# Designing a nanobody against a bacterial recombinase

Target recombinase sequence: MCSNRYKVKGEKGFQNKHIDDRVLYQTFINTFNVIIENKDYFMEKWKDGLKNEDVLVRYKSNQFIKIIEKAEAIKKFDVNLFLKLIEKLTVFEGEKIIVSLLDGTEIEVVIE

Starting nanobody sequence: EVQLVESGGGLVQAGGSLRLSCVASGITPSFEYSAWYRQPPGNERDWVATISDRILLQADSVKGRFTVSRDNAKNTLYLQMNSLEPEDTATYYCWDKDWRIWGQGTLVTVSS

Modelled complex:
Amino acid sequence: MCSNRYKVKGEKGFQNKHIDDRVLYQTFINTFNVIIENKDYFMEKWKDGLKNEDVLVRYKSNQFIKIIEKAEAIKKFDVNLFLKLIEKLTVFEGEKIIVSLLDGTEIEVVIE
Amino acid sequence: EVQLVESGGGLVQAGGSLRLSCVASGITPSFEYSAWYRQPPGNERDWVATISDRILLQADSVKGRFTVSRDNAKNTLYLQMNSLEPEDTATYYCWDKDWRIWGQGTLVTVSS
Repeated sequence: MCSNRYKVKGEKGFQNKHIDDRVLYQTFINTFNVIIENKDYFMEKWKDGLKNEDVLVRYKSNQFIKIIEKAEAIKKFDVNLFLKLIEKLTVFEGEKIIVSLLDGTEIEVVIE
Repeated sequence: EVQLVESGGGLVQAGGSLRLSCVASGITPSFEYSAWYRQPPGNERDWVATISDRILLQADSVKGRFTVSRDNAKNTLYLQMNSLEPEDTATYYCWDKDWRIWGQGTLVTVSS
């Protein structure tokens, strides 16, 4: 299920590489928990999104506010939360992962 | 005792760049959740950017211009500031969640 939500980008564009599902699950867990730790920042961002010219951005911003308003940090992968928030993960091998949310927000995950 | 010491501030012309450093002394923090804040003259302290478990978050006003990184071997957190504008003039502070402490700050002045 989650494997169709990521792409691996290499030197010649997207590649046919398999990424360990545990990496994808942990990336989501970490990203979600960072959103919770920085809830005020994201809530403010999505409240501004309610004024966006794009109706889809307004709709998704409203949904995200409702989801995150009562959310707490998670310790295990939650597929329902993932499907409600995440459009895709783009893996830049050896460099970073970009987590794209359904409202168009992109979150950079640095590879150390 | 734990201390955070910011450095690297100074006077720079608009369009210029600076790299700020935040060095930890005493017990080394992981820098797993660390942030930069700034206090413009006569104003309250504003959030600038956070690095949290390899995820980089930035205030919209600095997105694409400021980058946070860390070097745990040197107990150092960095803020790379590019394309500086006069509105970036402020005293910059680092902060770490493990210790919940602030440094003394380092002044950045951006002239037009």

The target site combined a helical face, running from Val23 to Lys45, with a strand from Glu106 to Val109 and the adjoining Val110. Both chains are numbered sequentially, without an antibody numbering scheme. All structures and binding effects were predicted by computation, and none was measured.

Each variant was made from and compared with the best design so far, called the reference. All replacements were in the binder.

## 1. Gln58Ile/Ala59Leu

These CDR2 residues had no assignable contacts, because the starting nanobody could not be placed reliably on the target. The variant underperformed in silico. Its placement was also uncertain, leaving no structural explanation.

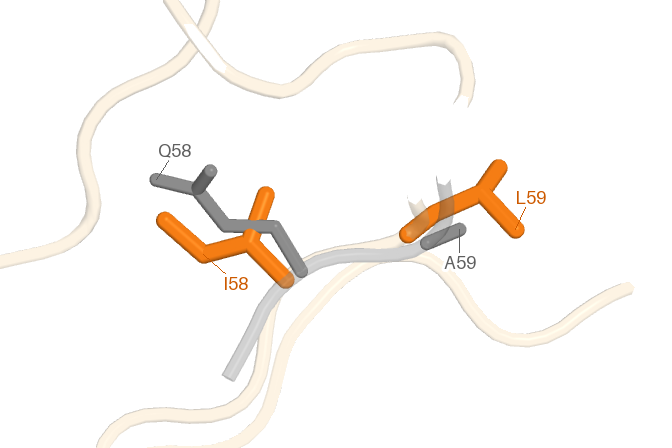
Gln58Ile/Ala59Leu, with the old binder laid onto the new pose, shows old side chains in gray and new ones in orange; target residues, otherwise blue, are too distant to appear. These views use one predicted model apiece and draw its polar contacts as dashes; only those that persist from model to model count as bonds in the text.

## 2. Arg54Asn

Arg54 in CDR2 likewise had no known partner. Its replacement was predicted to be helpful, and the variant became the reference. A defined pose emerged, with Asn54 hydrogen-bonded to the backbone of target Val110, partly through its own backbone. A short, neutral amide probably fitted beside the strand's end better than a long arginine.

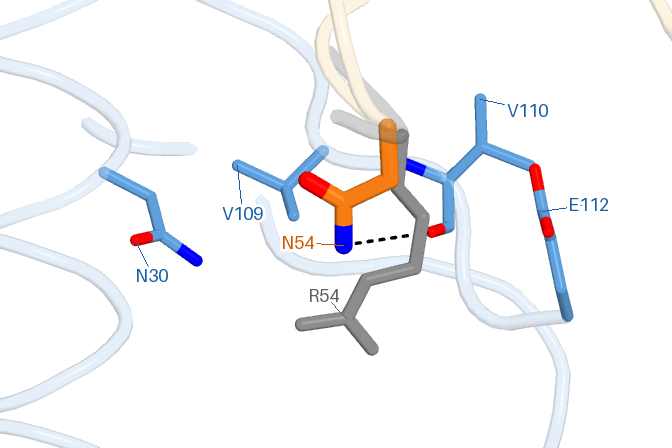
Arg54Asn is shown with target Asn30, Val109, Val110 and Glu112.

## 3. Asp53Gly/Lys97Ile

Asp53 in CDR2 grazed target Asn30 and Glu112, while Lys97 in CDR3 formed a salt bridge with target Glu37. Computed binding went down sharply, and the binder could no longer be placed reliably. Glycine may have loosened the loop, and isoleucine cannot form a salt bridge, but the effects were not separated.

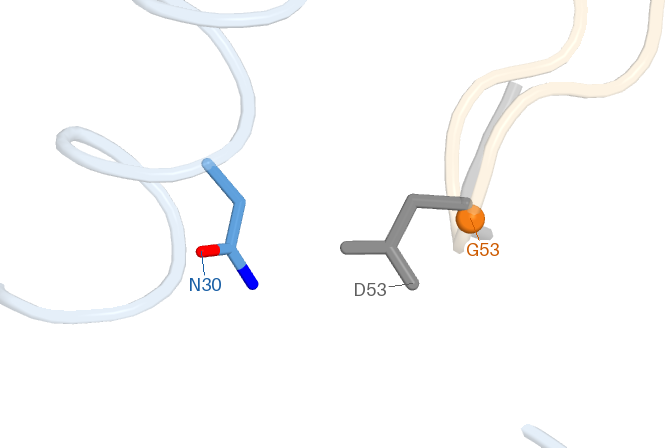
Asp53Gly is laid onto the earlier pose beside target Asn30.

## 4. Tyr33Lys/Ser52Glu

Tyr33 in CDR1 lay against target Glu37 and Asn38, hydrogen-bonding to the latter; Ser52 in CDR2 touched target Val34. The variant outperformed the reference in silico and took its place.

Binder Lys33 made no lasting contact, but Glu52 met target Val34 and Glu37 and took over the bond to Asn38. Binder Ile55 and Arg70 reached target Thr31 and Glu112, respectively. These gains may have outweighed the repulsion between neighboring glutamates, though neither replacement could be credited alone.

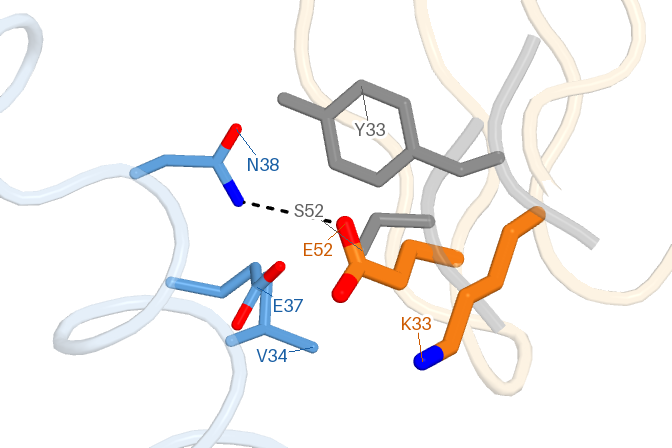
Tyr33Lys/Ser52Glu is shown with target Val34, Glu37 and Asn38.

## 5. Glu52Tyr

Binder Glu52 touched target Val34 and the like-charged Glu37, and bonded to Asn38. With tyrosine there, the nanobody was predicted to bind much more weakly. The ring still met Val34 and Glu37, but binder positions 52 and 57 lost target Asn38, and binder Gln58 lost its bond to target Tyr41. Those losses probably cost more than charge relief returned.

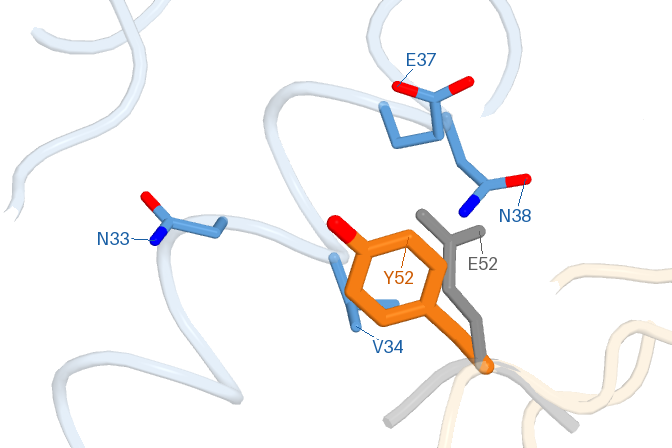
Glu52Tyr appears beside target Asn33, Val34, Glu37 and Asn38.

## 6. Leu56His

Leu56 in CDR2 rested against target Glu108 and shared a backbone hydrogen bond with it. Histidine was predicted to be harmful. It kept those contacts and added target Val110, but the pose shifted, costing binder Glu52 its contacts with target Glu37 and Asn38. That displacement may explain the decline.

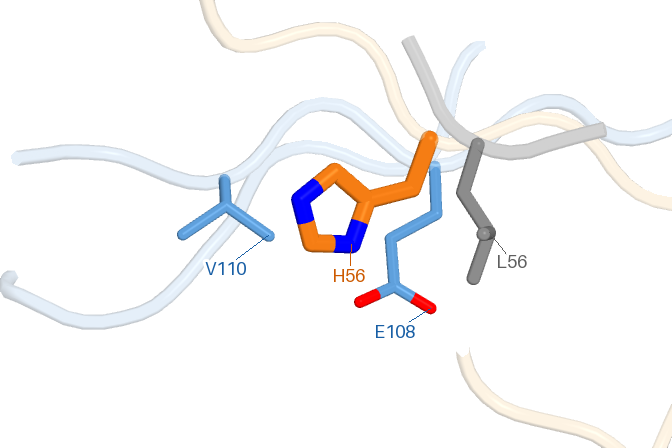
Leu56His is shown with target Glu108 and Val110.

## 7. Leu57Ala/Lys97Arg

Leu57 in CDR2 contacted target Val34, Asn38 and Phe42, and binder Lys97 paired with target Glu37. Computed binding was essentially unchanged, so the reference stayed.

Arg97 preserved the salt bridge. Ala57 made only light contact, but binder framework residues engaged: Tyr37 bonded to target Asn38, and Trp47 met target Asn38 and Phe42. These gains apparently balanced hydrogen bonds lost by binder Glu52 and Gln58.

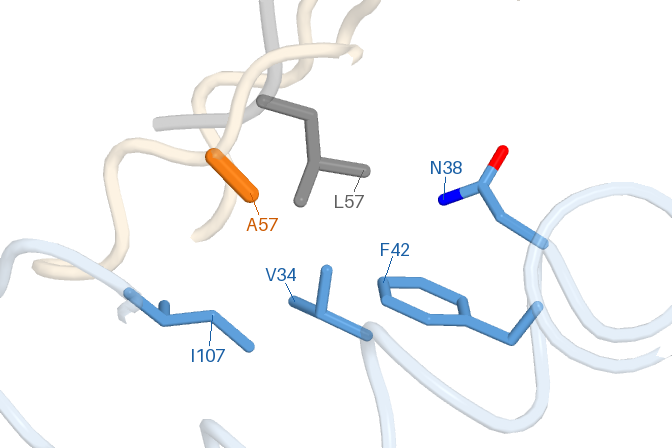
Leu57Ala appears with target Val34, Asn38, Phe42 and Ile107.

## 8. Glu52Tyr/Leu57Ala

Binder Glu52 and Leu57 both contacted target Val34 and Asn38. With both replaced, the nanobody was predicted to bind more tightly and became the reference.

Tyr52 lay along target Asn30, Asn33, Val34 and Glu37, Ala57 touched target Ile107, and binder Tyr37 and Trp47 engaged again. Only Ala57 distinguished this design from variant 5, so the value of tyrosine depended on position 57. The smaller side chain probably let the ring and framework settle against the helix.

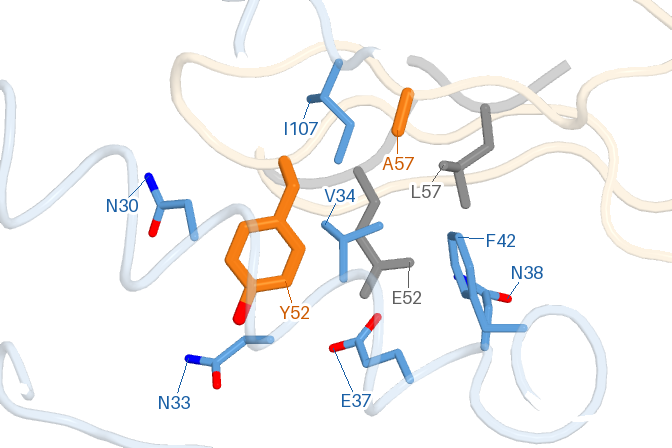
Glu52Tyr/Leu57Ala is shown with target Asn30, Asn33, Val34, Glu37, Asn38, Phe42 and Ile107.

## 9. Leu56Pro/Lys97Arg

Binder Leu56 shared a backbone bond with target Glu108, while Lys97 paired with target Glu37. The variant underperformed severely in silico and had no dependable placement. Proline was the likelier cause, since it lacks the amide hydrogen used in strand pairing and Arg97 had been tolerated in variant 7.

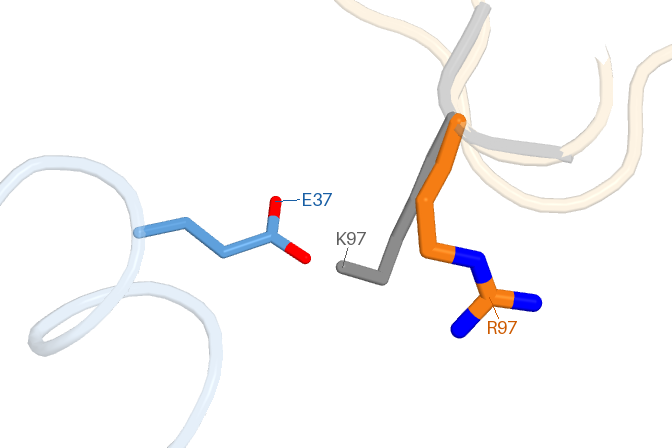
Lys97Arg is laid onto the earlier pose beside target Glu37.

## 10. Asp53Tyr/Leu56Asn

Binder Asp53 brushed target Asn30, and Leu56 leaned on target Glu108. Computed binding went down. Tyr53 met Asn30 more fully, but Asn56 kept only the backbone bond, and binder Asn54 lost its bond to target Thr27. The new contact apparently could not offset these losses.

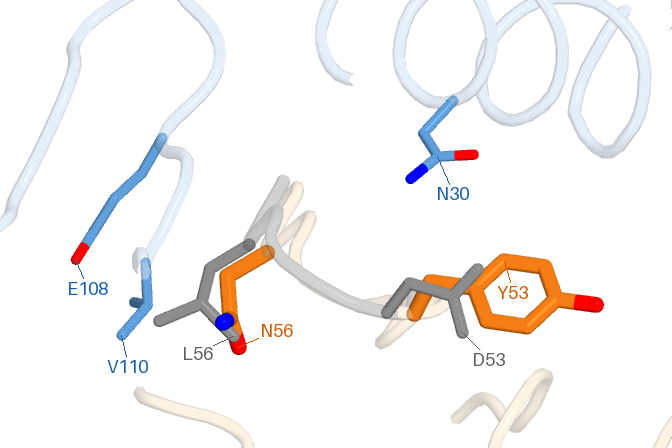
Asp53Tyr/Leu56Asn appears with target Asn30, Glu108 and Val110.

## 11. Tyr52Leu

Binder Tyr52 spanned the target helix from Asn30 to Glu37. Leucine was predicted to be very harmful. It fell short of Glu37, while binder Asn54 lost target Thr27 and binder Ile55 lost target Ile107. Hydrophobicity alone seemed insufficient to seat the loop.

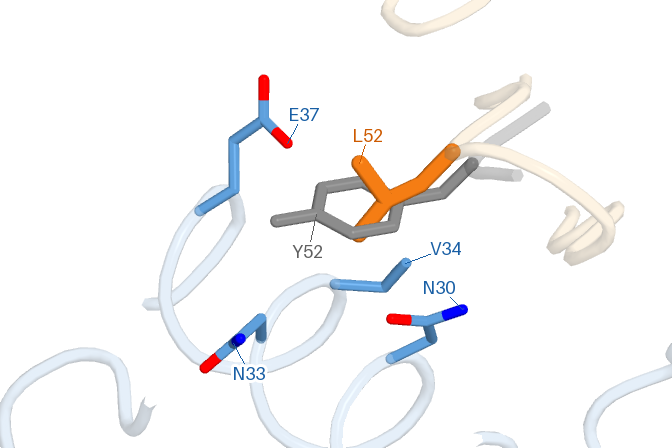
Tyr52Leu is shown with target Asn30, Asn33, Val34 and Glu37.

## 12. Asp53Glu/Asn54Asp

Binder Asp53 skimmed target Asn30, whereas Asn54 hydrogen-bonded to target Thr27, Asn30 and the Val110 backbone. The variant was predicted to bind more weakly. Glu53 remained peripheral, and Asp54 lost the Thr27 bond while keeping the others. Aspartate's lack of a side-chain hydrogen donor may have mattered, although that replacement was not tested alone.

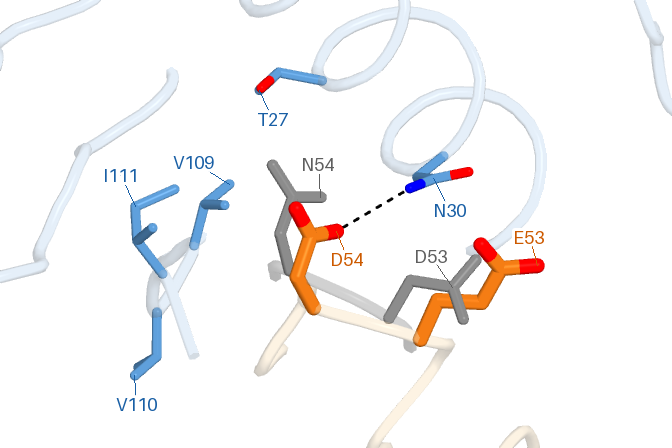
Asp53Glu/Asn54Asp appears with target Thr27, Asn30, Val109, Val110 and Ile111.

## 13. Ile55Val/Lys97Ile

Ile55 in CDR2 sat among target Asn30, Thr31, Val34 and Ile107; binder Lys97 paired with target Glu37. The replacements were predicted to be harmless but were not carried forward. Val55 lost target Ile107, and Ile97 touched Glu37 without a salt bridge. The bridge thus seemed dispensable here, casting some suspicion on Gly53 in variant 3.

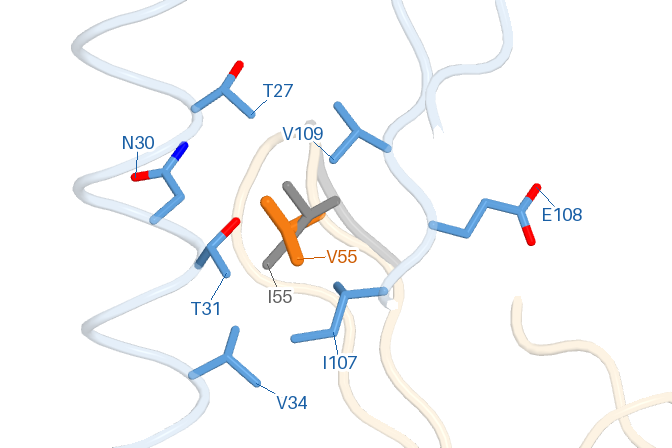
Ile55Val is shown amid target residues including Asn30, Thr31, Val34 and Ile107.

## 14. Tyr52Phe/Asn54Phe

Binder Tyr52 lay along the helix, and Asn54 bonded to target Thr27, Asn30 and Val110. This variant underperformed in silico. Phe52 lost target Glu37, while Phe54 met target Gln26 and Ile111 and moved its backbone bond to target Glu112. The new contacts apparently did not repay those lost.

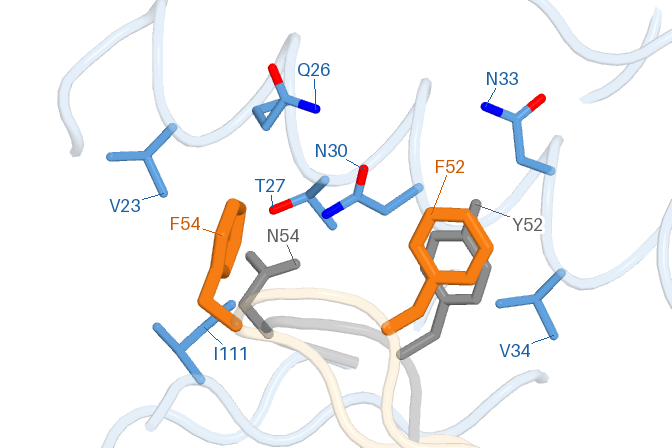
Tyr52Phe/Asn54Phe appears with target residues including Gln26, Thr27, Asn30, Val34 and Ile111.

## 15. Tyr52Asn/Asp53Gly

Binder Tyr52 covered target Asn30, Asn33, Val34 and Glu37, while Asp53 only just reached Asn30. Computed binding fell steeply. Asn52 retained only Val34, and Gly53 had no stable partner. Reduced coverage of the helix was a plausible cause, possibly compounded by loop flexibility.

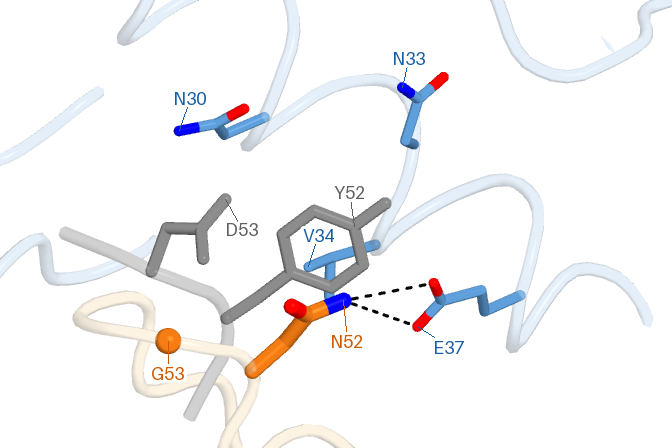
Tyr52Asn/Asp53Gly is shown with target Asn30, Asn33, Val34 and Glu37.

## 16. Tyr52Asn

The same helix-spanning tyrosine was replaced, this time leaving binder Asp53 intact. The nanobody was again predicted to bind far more weakly. Asn52 touched only target Val34, and the neighboring contacts with target Thr27 and Ile107 disappeared. Glycine was therefore unnecessary for a large loss.

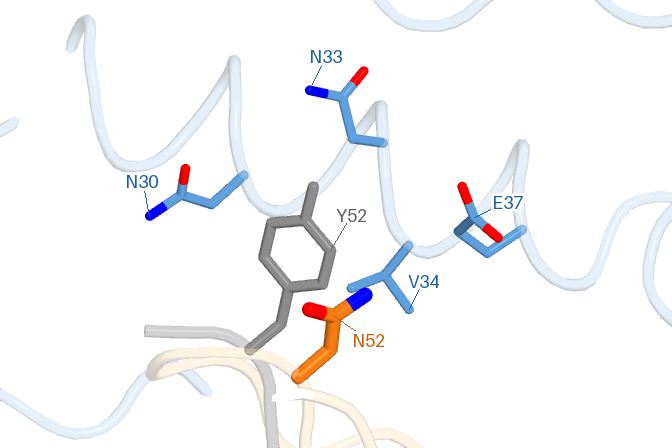
Tyr52Asn appears beside target Asn30, Asn33, Val34 and Glu37.

## 17. Tyr52Phe

This replacement removed only the hydroxyl from binder Tyr52, which stretched from target Asn30 to Glu37. It was predicted to be strongly harmful. Phe52 kept just target Asn33 and Val34, and the loop again lost target Thr27 and Ile107.

The hydroxyl may have helped position the ring, although no hydrogen bond was identified for it. The milder decline of variant 14 suggested that Phe54 had partly compensated there.

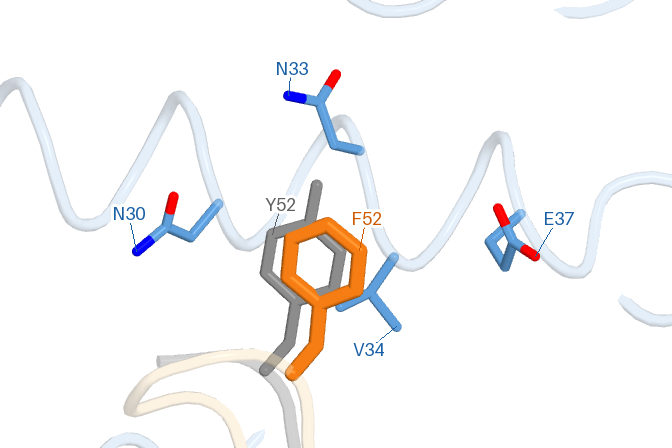
Tyr52Phe is shown with target Asn30, Asn33, Val34 and Glu37.

## 18. Ser30Gly/Leu56Arg

Ser30 in CDR1 had no persistent target contact; binder Leu56 touched and backbone-bonded to target Glu108. Computed binding went up, and both replacements were kept.

Gly30 stayed out of contact, while Arg56 preserved the backbone bond and rested on target Val110. A positive charge may suit this glutamate-rich stretch, but no new salt bridge appeared, and the contacts did not establish which replacement helped.

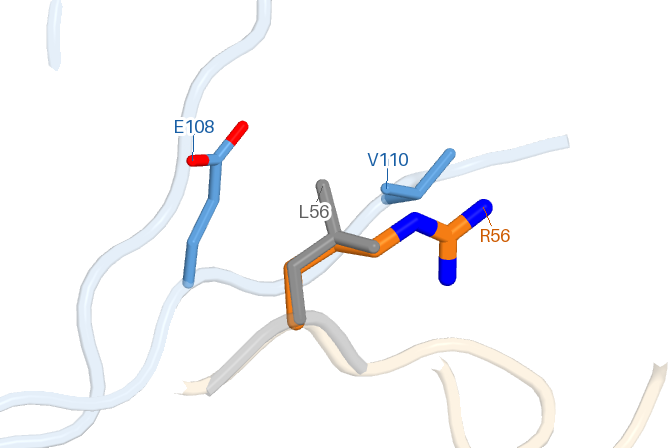
Leu56Arg appears beside target Glu108 and Val110.

## What the target wants from a binder

Variant 18 was the best design, carrying Ser30Gly/Tyr33Lys/Ser52Tyr/Arg54Asn/Leu56Arg/Leu57Ala. It far outperformed the start in silico and had a confidently predicted interface.

Final nanobody sequence: EVQLVESGGGLVQAGGSLRLSCVASGITPGFEKSAWYRQPPGNERDWVATIYDNIRAQADSVKGRFTVSRDNAKNTLYLQMNSLEPEDTATYYCWDKDWRIWGQGTLVTVSS

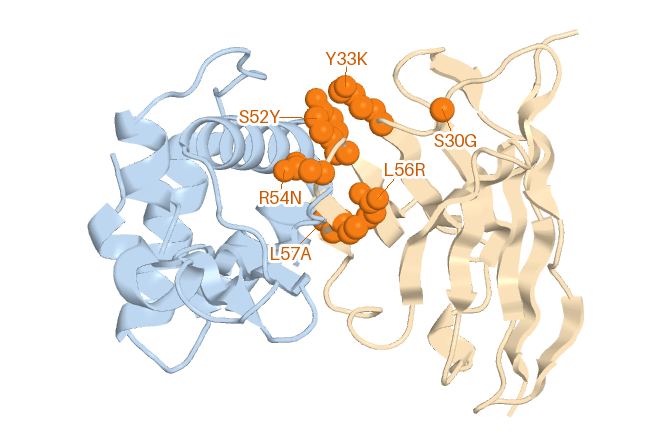
The final complex shows the target in pale blue and the binder in pale orange, with side chains that differ from the start as orange spheres.

The predictions favored a CDR2 that joined the target's helix and strand. On the binder, this meant tyrosine at 52 paired with a small residue at 57, a neutral hydrogen-bonding amide at 54, and a branched hydrophobic residue at 55. Position 56 needed a backbone able to pair with target Glu108, and carried arginine in the best design.

The binder's framework extended the interface: Tyr37 bonded to target Asn38, Trp47 met target Tyr41 and Phe42, Asp60 paired with target Lys45, and Lys63 bonded to the backbone of target Glu106. The salt bridge from binder Lys97 appeared less important.

The predictions disfavored exchanging binder Tyr52 for leucine, asparagine or even phenylalanine, combining Tyr52 with Leu57, and placing histidine at 56. Proline or asparagine at 56, glycine at 53 and aspartate at 54 also looked unfavorable, although each was tested only alongside another replacement.